# Residue replacements in a minibinder against a KANL3/Tex30 alpha/beta hydrolase-like protein

Target, a KANL3/Tex30 alpha/beta hydrolase-like domain-containing protein from Pseudomonadota: MPNETPTLMDGPPNGWRLLLAHGAGAPMDSDWMTDVARGLADGGVRVIRFEFPYMAARRADGRRRPPDREAVLLDTWRHMIAAHGPAERVVIGGKSMGGRMASLVADAESTRGLLCLGYPFHPPGKPERTRTAHLAALRTPALFCQGTRDPMGGPDAVAAATLAPGIRLCWLEDGDHGFKPRKASGRTHAQAIAEAVAASLAFIRDPTGART

Starting design, a 94-residue minibinder: SKEEMEKEETEQFNATAKQLEKSSEAKKVDNAIGIIGYEMEAFDVKDPKIIKKYKELKELFEDNEEDPEVLKEIKEELLKVLKLVLKEVKKVFK

The two are predicted to dock like this:
């Protein structure tokens, strides 16, 4: 392997492990990713952030690059799960694209759970081009945190999808794709992030809900 | 009177229909703002003129969600911003 995958780790070494991937446009150490990772770590989760190859290359030389092809993103996920396994003891997930790529390997890798933060149910502006066919049969327990104003997947997109019964929703009221509410809502971005973190902590601790 | 009741029902229907049309346009503009914001973030668009114009239109929308004439202007300006954003996105693939 020519280069190591960039990695950041937060939280107690023996906590429940979460592998957390970035979205298409921001690195693993963006403010958004950092706020989520530290909130989860403060709750006792061992959070392992990493970067896909295109983002690692951008970090190295500062040049913009399109996201990697799907096969490369999926291979990166398989590598990270193998490196930080065993898979049945690891929750995988991420922001937007990162979470969607996780959803494509979760069952095959037998991961403990799937955490999607702003799942892109369809491409922007193309609601008929759904990305949900594999979610109908998903066996891995999952939590999807979604903004109610997410243009890539709000309540209508979720209601139209066939989702496996192990997929639970956490709605961030008035939140956009990054969970940010409008100023008129009276809610802050920090409040929405904290709600997503709280739901994610409860999920990571008990992905099937058997202890509730 | 029957005629007075029918006139009042017609006027109430027309007022309700007008409000639904306004809500639909505001929702379309909000969705367009969200899509443009996503494209700018996903492809790391940093042109300060594009960012400034986008933020100005977003603020104008949030202050005027109920004004159909302002919404029409915002929609036209958002299409111009979208063109510029897509031009920047194409540079990333080259």
């Amino acid at each position: 392997m020519p280069n190591e995958t960039p990695t950041l780790m937060d939280g107690p070494p023996n906590g429940w492990r979460l592998l957390l991937a970035h979205g298409a446009g921001a690195p693993m150490d963006s403010d958004w990713m950092t706020d989520v990772a530290r909130g989860l770590a403060d709750g006792g989760v061992r959070v392992i952030r990493f970067e896909f190859p295109y983002m690692a290359a951008r970090r190295a030389d500062g040049r913009r690059r399109p996201p990697d092809r799907e096969a490369v993103l999926l291979d990166t996920w398989r590598h990270m799960i193998a490196a930080h396994g065993p898979a049945e003891r690891v929750v995988i997930g991420g922001k937007s694209m990162g979470g969607r790529m996780a959803s494509l390997v979760a069952d095959a890798e037998s991961t403990r759970g799937l955490l999607c933060l702003g799942y892109p149910f369809h491409p922007p502006g193309k609601p008929e081009r759904t990305r949900t066919a594999h979610l109908a049969a998903l066996r891995t327990p999952a939590l999807f945190c979604q903004g109610t104003r997410d243009p890539m997947g709000g309540p209508d997109a979720v209601a139209a999808a066939t989702l496996a019964p192990g997929i639970r929703l956490c709605w961030l009221e008035d939140g956009d794709h990054g969970f940010k509410p409008r100023k008129a809502s009276g809610r802050t971005h920090a409040q929405a992030i904290a709600e997503a973190v709280a739901a994610s902590l409860a999920f990571i601790r008990d992905p099937t809900g058997a202890r509730t | 009177s029957k005629e007075e009741m029918e006139k009042e029902e017609t006027e109430q229907f027309n007022a309700t229909a007008k409000q639904l049309e306004k809500s639909s346009e505001a929702k379309k503009v909000d969705n367009a703002i969200g899509i443009i914001g996503y494209e700018m973030e996903a492809f790391d668009v940093k042109d300060p003129k594009i960012i400034k114009k986008y933020k100005e239109l977003k603020e104008l929308f949030e202050d005027n969600e109920e004004d159909p004439e302002v919404l029409k202007e915002i929609k036209e300006e958002l299409l111009k911003v979208l063109k510029l954003v897509l031009k920047e996105v194409k540079k990333v693939f080259k």

The target site consisted mostly of loops, rich in proline and basic residues. The binder's second helix lay against target Pro124, Met152 and His177, while acidic binder residues paired with target Arg58, Arg64, Lys95, Arg149, Arg182 and Lys183. Near the binder's C-terminus, Val92 and Phe93 rested on the target's Arg64–Pro66 segment.

All structures and binding effects described here were predicted by computation, not measured in a laboratory. Each variant was compared with its parent, the best design up to that point.

## D30S

The D30S variant scored far below the parent. Asp30, in the binder's second helix, had formed a salt bridge with target Arg149, and with serine there the binder could not be placed reliably. Serine is short and neutral, so the loss of the charge pair was a likely cause.

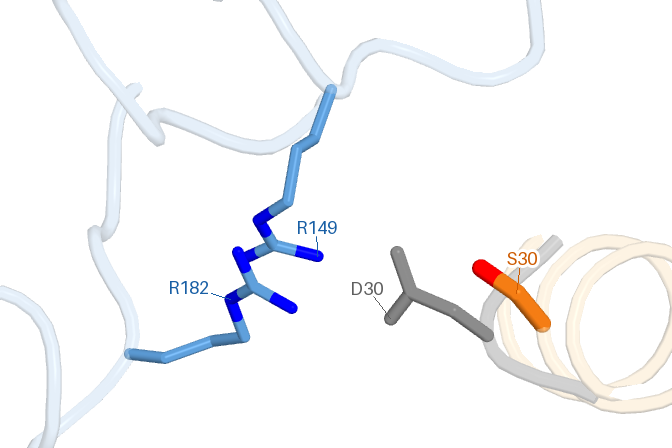
D30S near target Arg149 and Arg182, with the old side chain in gray, the new one in orange and target residues in blue. Throughout, dashed lines are the polar contacts of just the one model drawn; a bond that most other predictions lack is treated as absent in the text.

## I35F

Replacement I35F was predicted to weaken binding. Ile35, in the same helix, had packed against target Pro124, whereas the variant had no dependable binding mode. Phenylalanine is also nonpolar, but its wide, rigid ring may have fitted this loop poorly.

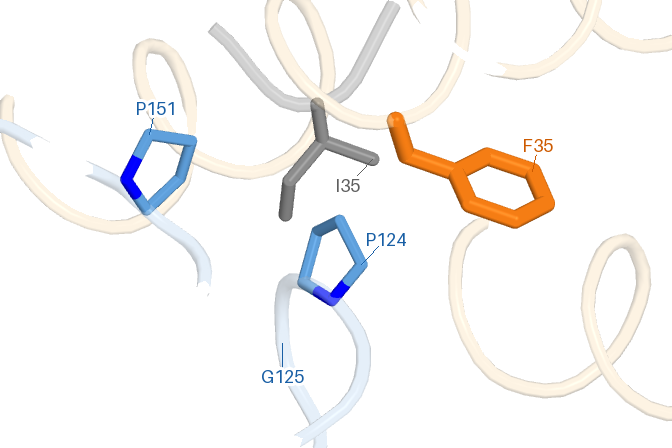
I35F beside target Pro124, Gly125 and Pro151.

## Y38Q

With Y38Q, the design ranked far worse. Tyr38 had reached from the second helix to target Pro124, Met152 and His177; with glutamine, the binder's position became uncertain. A flexible amide probably could not replace the broad aromatic face against these rings and the methionine.

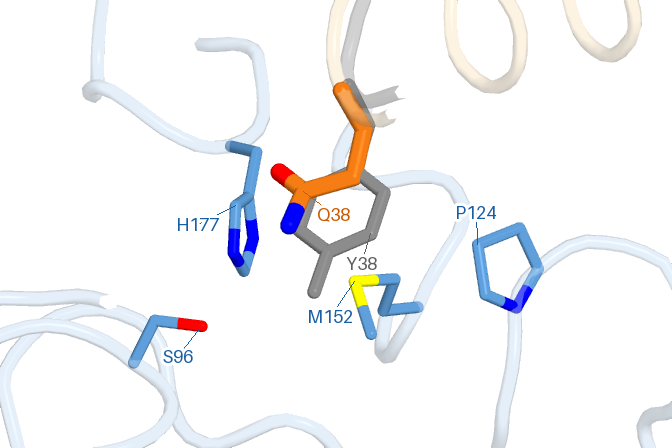
Y38Q among target Ser96, Pro124, Met152 and His177.

## E62R and D63S

Together, E62R and D63S were predicted to weaken binding greatly. In the binder's third helix, Glu62 had grazed target Arg182 and Lys183, and Asp63 had paired with Lys183. No reliable complex emerged. Removing both acids and adding a positive charge plausibly clashed with this basic patch, although the effects could not be separated.

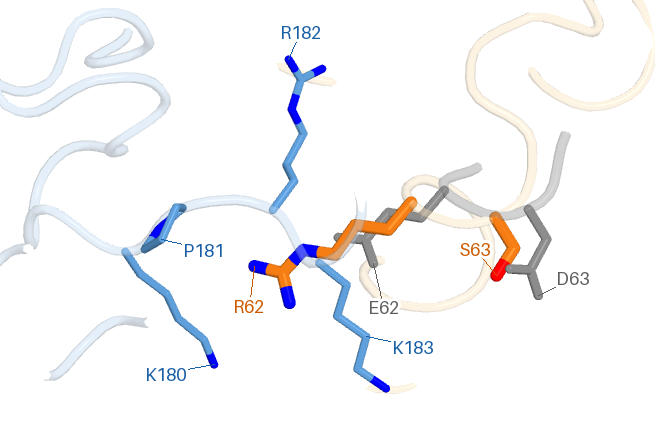
E62R and D63S facing target Lys180, Pro181, Arg182 and Lys183.

## D44L

D44L scored above the parent and was carried forward. Asp44, in a binder loop, had packed against target Arg58 and Arg64, with a salt bridge to the former and a backbone hydrogen bond with the latter. Leucine kept only the packing, which may have suited the nonpolar stems of the arginines.

The binder's first helix also gained contacts: Glu11 paired with target Lys126, Ala15 packed against that lysine, and Gln12 met Pro123. Part of the benefit may therefore have arisen away from the replacement.

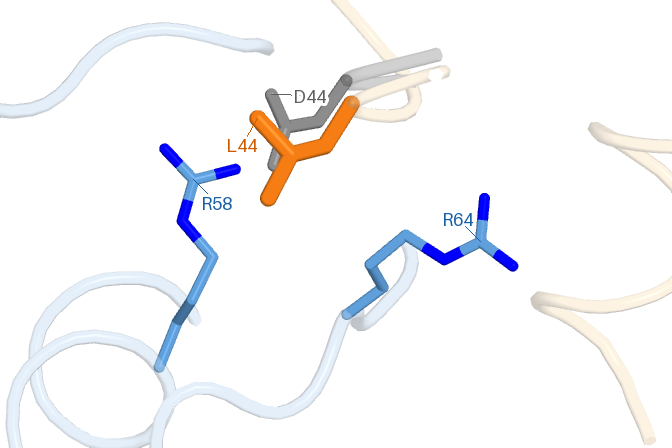
D44L beside target Arg58 and Arg64.

## E39Q

E39Q left the ranking essentially unchanged and was not retained. Both side chains only brushed target Pro124 from the second helix, and a new contact between binder Ala15 and target Gly125 brought no evident benefit. The charge at position 39 appeared to matter little.

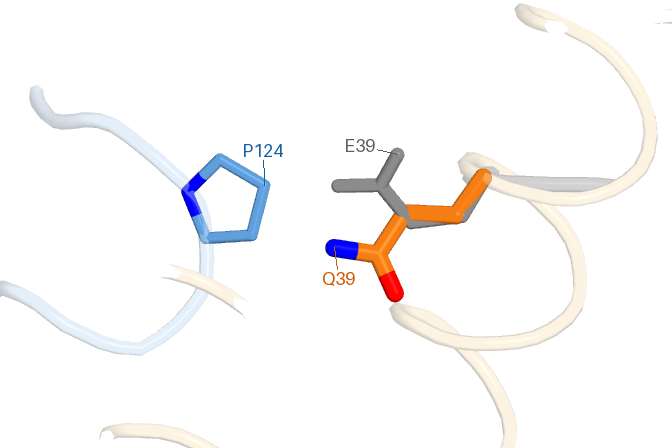
E39Q near target Pro124.

## A42K

The A42K variant ranked better and became the parent. Ala42, in the second helix, had scarcely reached target Ala24 and Gly25, whereas lysine packed against Ala24 and Pro67. No salt bridge appeared, suggesting that its long hydrocarbon stem helped by filling space that alanine had left open.

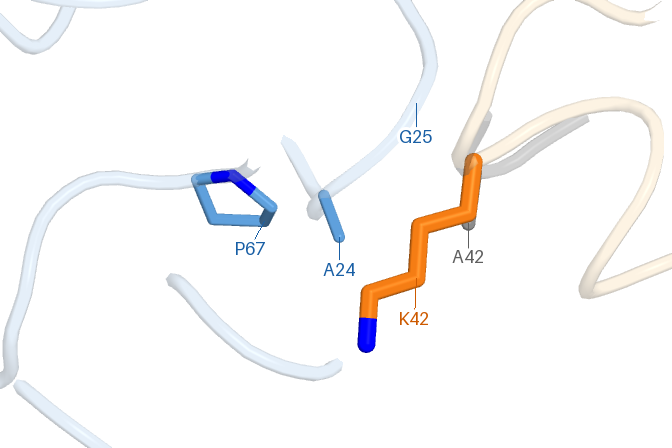
A42K with target Ala24, Gly25 and Pro67.

## I35V

Shortening the side chain through I35V lowered the design's rank. In this parent, Ile35 touched both target Pro124 and Pro151, but valine reached only Pro124. Binder Asn31 also lost its contact with Pro151, though Glu62 gained one with target Arg182. Taken with I35F, this suggested that the position needed isoleucine's size and shape, not merely a nonpolar residue.

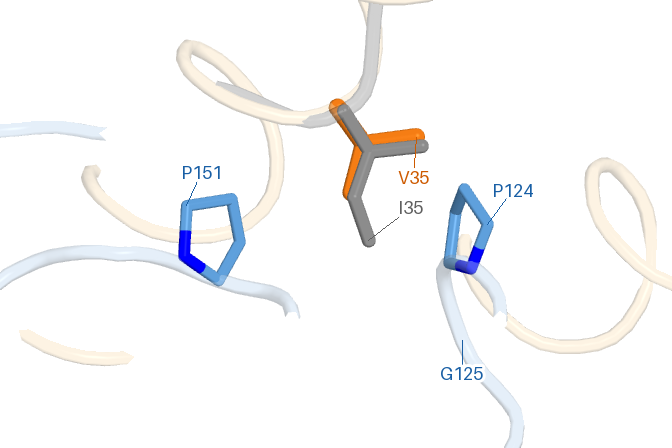
I35V beside target Pro124, Gly125 and Pro151.

## D30Y

A large loss of predicted binding followed D30Y. Tyrosine could not reproduce the salt bridge from Asp30 to target Arg149, and the model settled on no clear placement. Since small and large neutral residues had both fared badly, the missing negative charge was the simplest explanation.

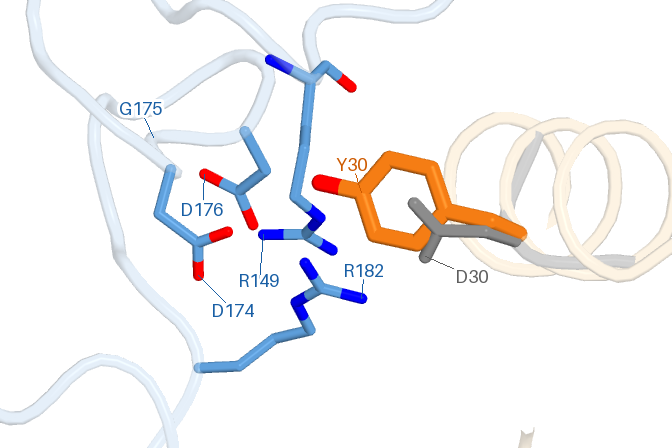
D30Y, laid onto the earlier design's pose, near target Arg149, Asp174, Gly175, Asp176 and Arg182.

## E65M and E69K

The combination of E65M and E69K was predicted to strengthen binding, and both were kept. Glu65, in a binder loop, had packed against target Arg182 and formed a salt bridge with it. Methionine preserved the packing without the charge, and binder Glu62 now also lay against Arg182. Position 69, in the fourth helix, made no lasting target contact before or after. Nonpolar packing along the arginine may have helped, but neither replacement was tested alone.

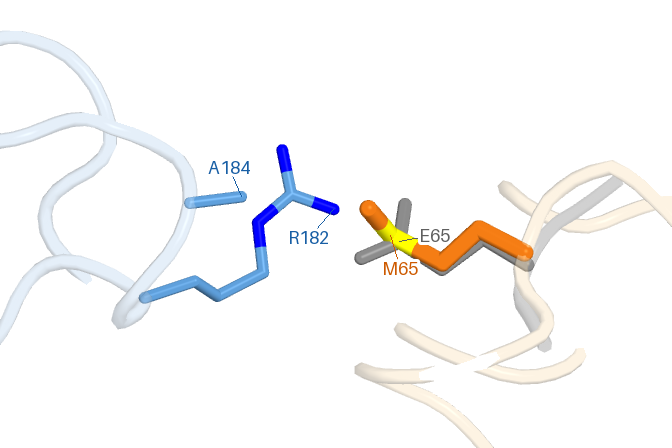
E65M beside target Arg182 and Ala184.

## E76D

E76D scored level with the parent and was set aside. Neither acid at this fourth-helix position engaged the target steadily, consistent with the neutral result. Elsewhere, binder Lys58 came close to the like-charged target Lys180 at no apparent cost.

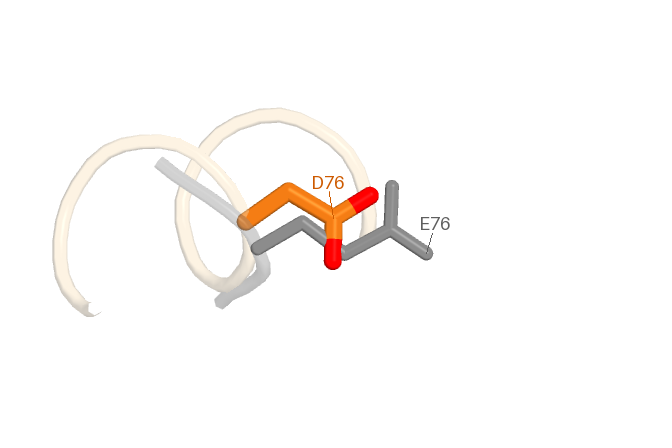
E76D, with no target residue close enough to be drawn.

## D63M

The design carrying D63M scored far below the parent. Asp63 had paired with target Lys183, and with methionine the complex was no longer well defined. This isolated replacement suggested that the charge pair was important, and that its loss could have contributed to the E62R and D63S result.

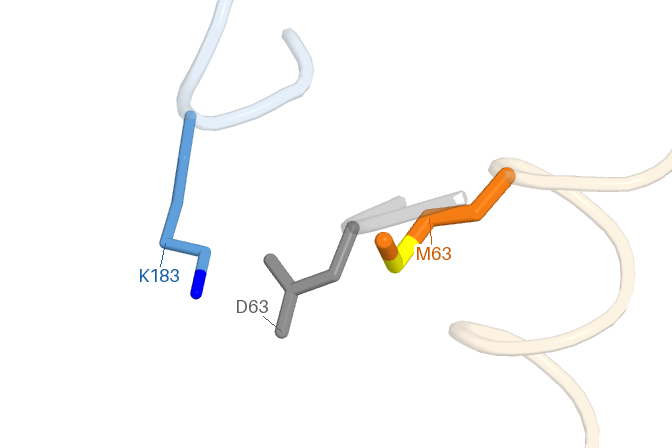
D63M, laid onto the earlier design's pose, near target Lys183.

## L44A and E62S

Combining L44A with E62S gave a much worse ranking. Binder Leu44 had packed against target Arg58 and Arg64, and Glu62 against Arg182; the variant had no trustworthy placement. Both shorter side chains presumably offered less surface to the arginines, but either replacement could have been responsible.

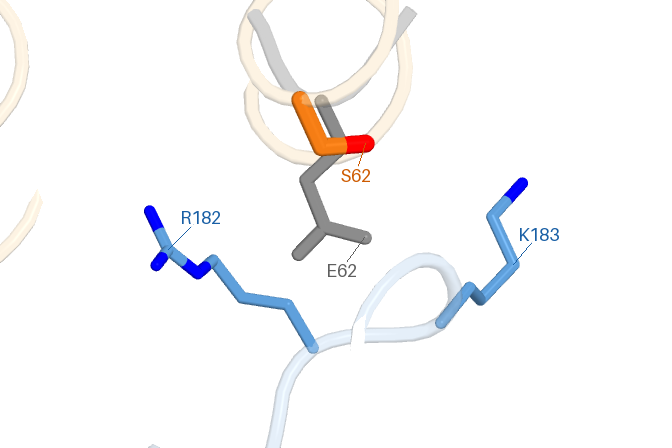
E62S, laid onto the earlier design's pose, near target Arg182 and Lys183.

## M5Q and N31R

M5Q with N31R was predicted to weaken binding substantially. Met5, in the binder's first helix, had lain on target Pro66 and Pro67, and Asn31, in the second, on Pro151. The variant's binding mode was unresolved. A more polar residue at 5 or a larger, charged one at 31 could each have disturbed packing on the prolines.

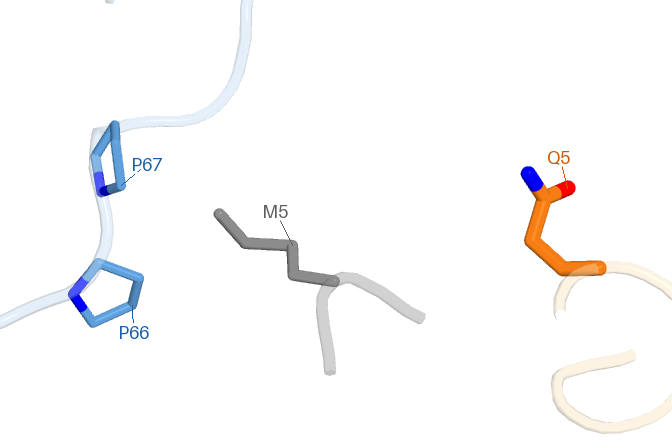
M5Q, laid onto the earlier design's pose, near target Pro66 and Pro67.

## K2L and N31R

Paired with K2L, N31R ranked about the same as the parent, which was retained. Binder Lys2 had made no steady target contact, while leucine lightly touched target Pro66. Arg31 packed against target Pro151 as asparagine had, so arginine could be accommodated in this setting. Binder Lys58 again approached target Lys180.

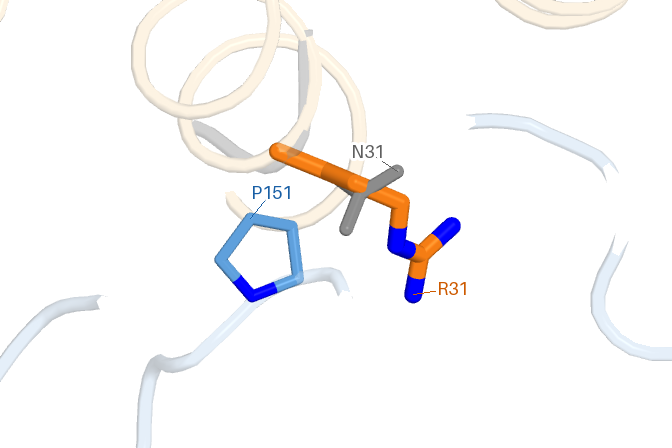
N31R, in the variant also carrying K2L, beside target Pro151.

## N31R

On its own, N31R scored far below the parent. Arginine did not hold the contact with target Pro151, binder Ile35 lost that proline too, and binder Gln12 left target Pro123. This replacement could thus have accounted for the earlier loss without any contribution from M5Q. The contacts did not explain why it had been tolerated alongside K2L.

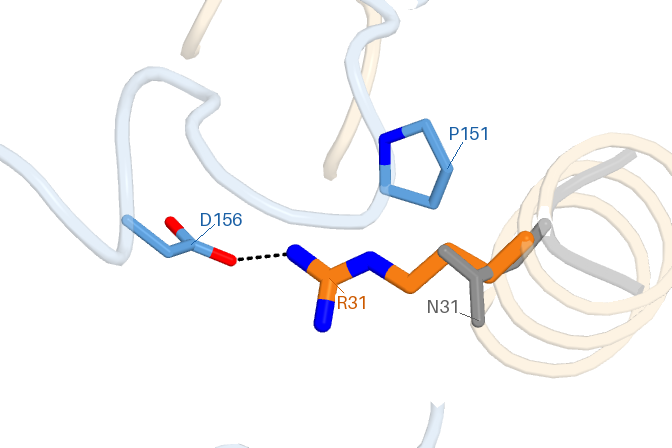
N31R near target Pro151 and Asp156.

## Final design

The best design carried A42K, D44L, E65M and E69K. It ranked far better than the start, and its interface was predicted with confidence.

Final sequence: SKEEMEKEETEQFNATAKQLEKSSEAKKVDNAIGIIGYEMEKFLVKDPKIIKKYKELKELFEDNMEDPKVLKEIKEELLKVLKLVLKEVKKVFK

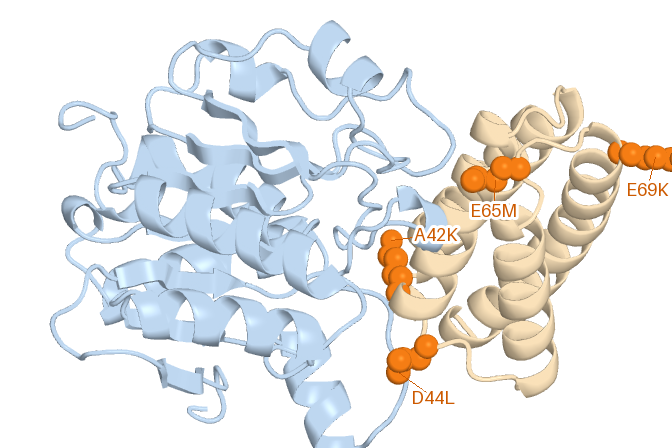
The final complex, with the target in pale blue, the binder in pale orange and side chains that differ from the start as orange spheres.

## What the target wants from a binder

The predictions favored a second helix fitted closely to the target's proline-rich loops. This meant isoleucine at binder position 35 against Pro124 and Pro151, and tyrosine at 38 against Pro124, Met152 and His177. Asparagine at 31 was a safer partner for Pro151 than arginine, and the long lysine at 42 was preferred to alanine for reaching Ala24 and Pro67.

The target's basic residues did not all call for acids. Aspartate was favored at binder positions 30 and 63, opposite Arg149 and Lys183, but leucine was preferred at 44, against Arg58 and Arg64. Methionine at 65 and glutamate at 62 covered Arg182, although neither was assessed in isolation.

Binder Met5, Phe43, Val92 and Phe93 covered the target's Arg64–Pro67 segment, and binder Glu11, Lys27 and Glu41 paired with target Lys126, Asp156 and Lys95, respectively; their individual contributions were not established. The conservative replacements at 39 and 76 made little difference. The predictions argued against neutralizing Asp30 or Asp63, enlarging or shortening Ile35, giving up the ring of Tyr38, or introducing arginine at 31 alone.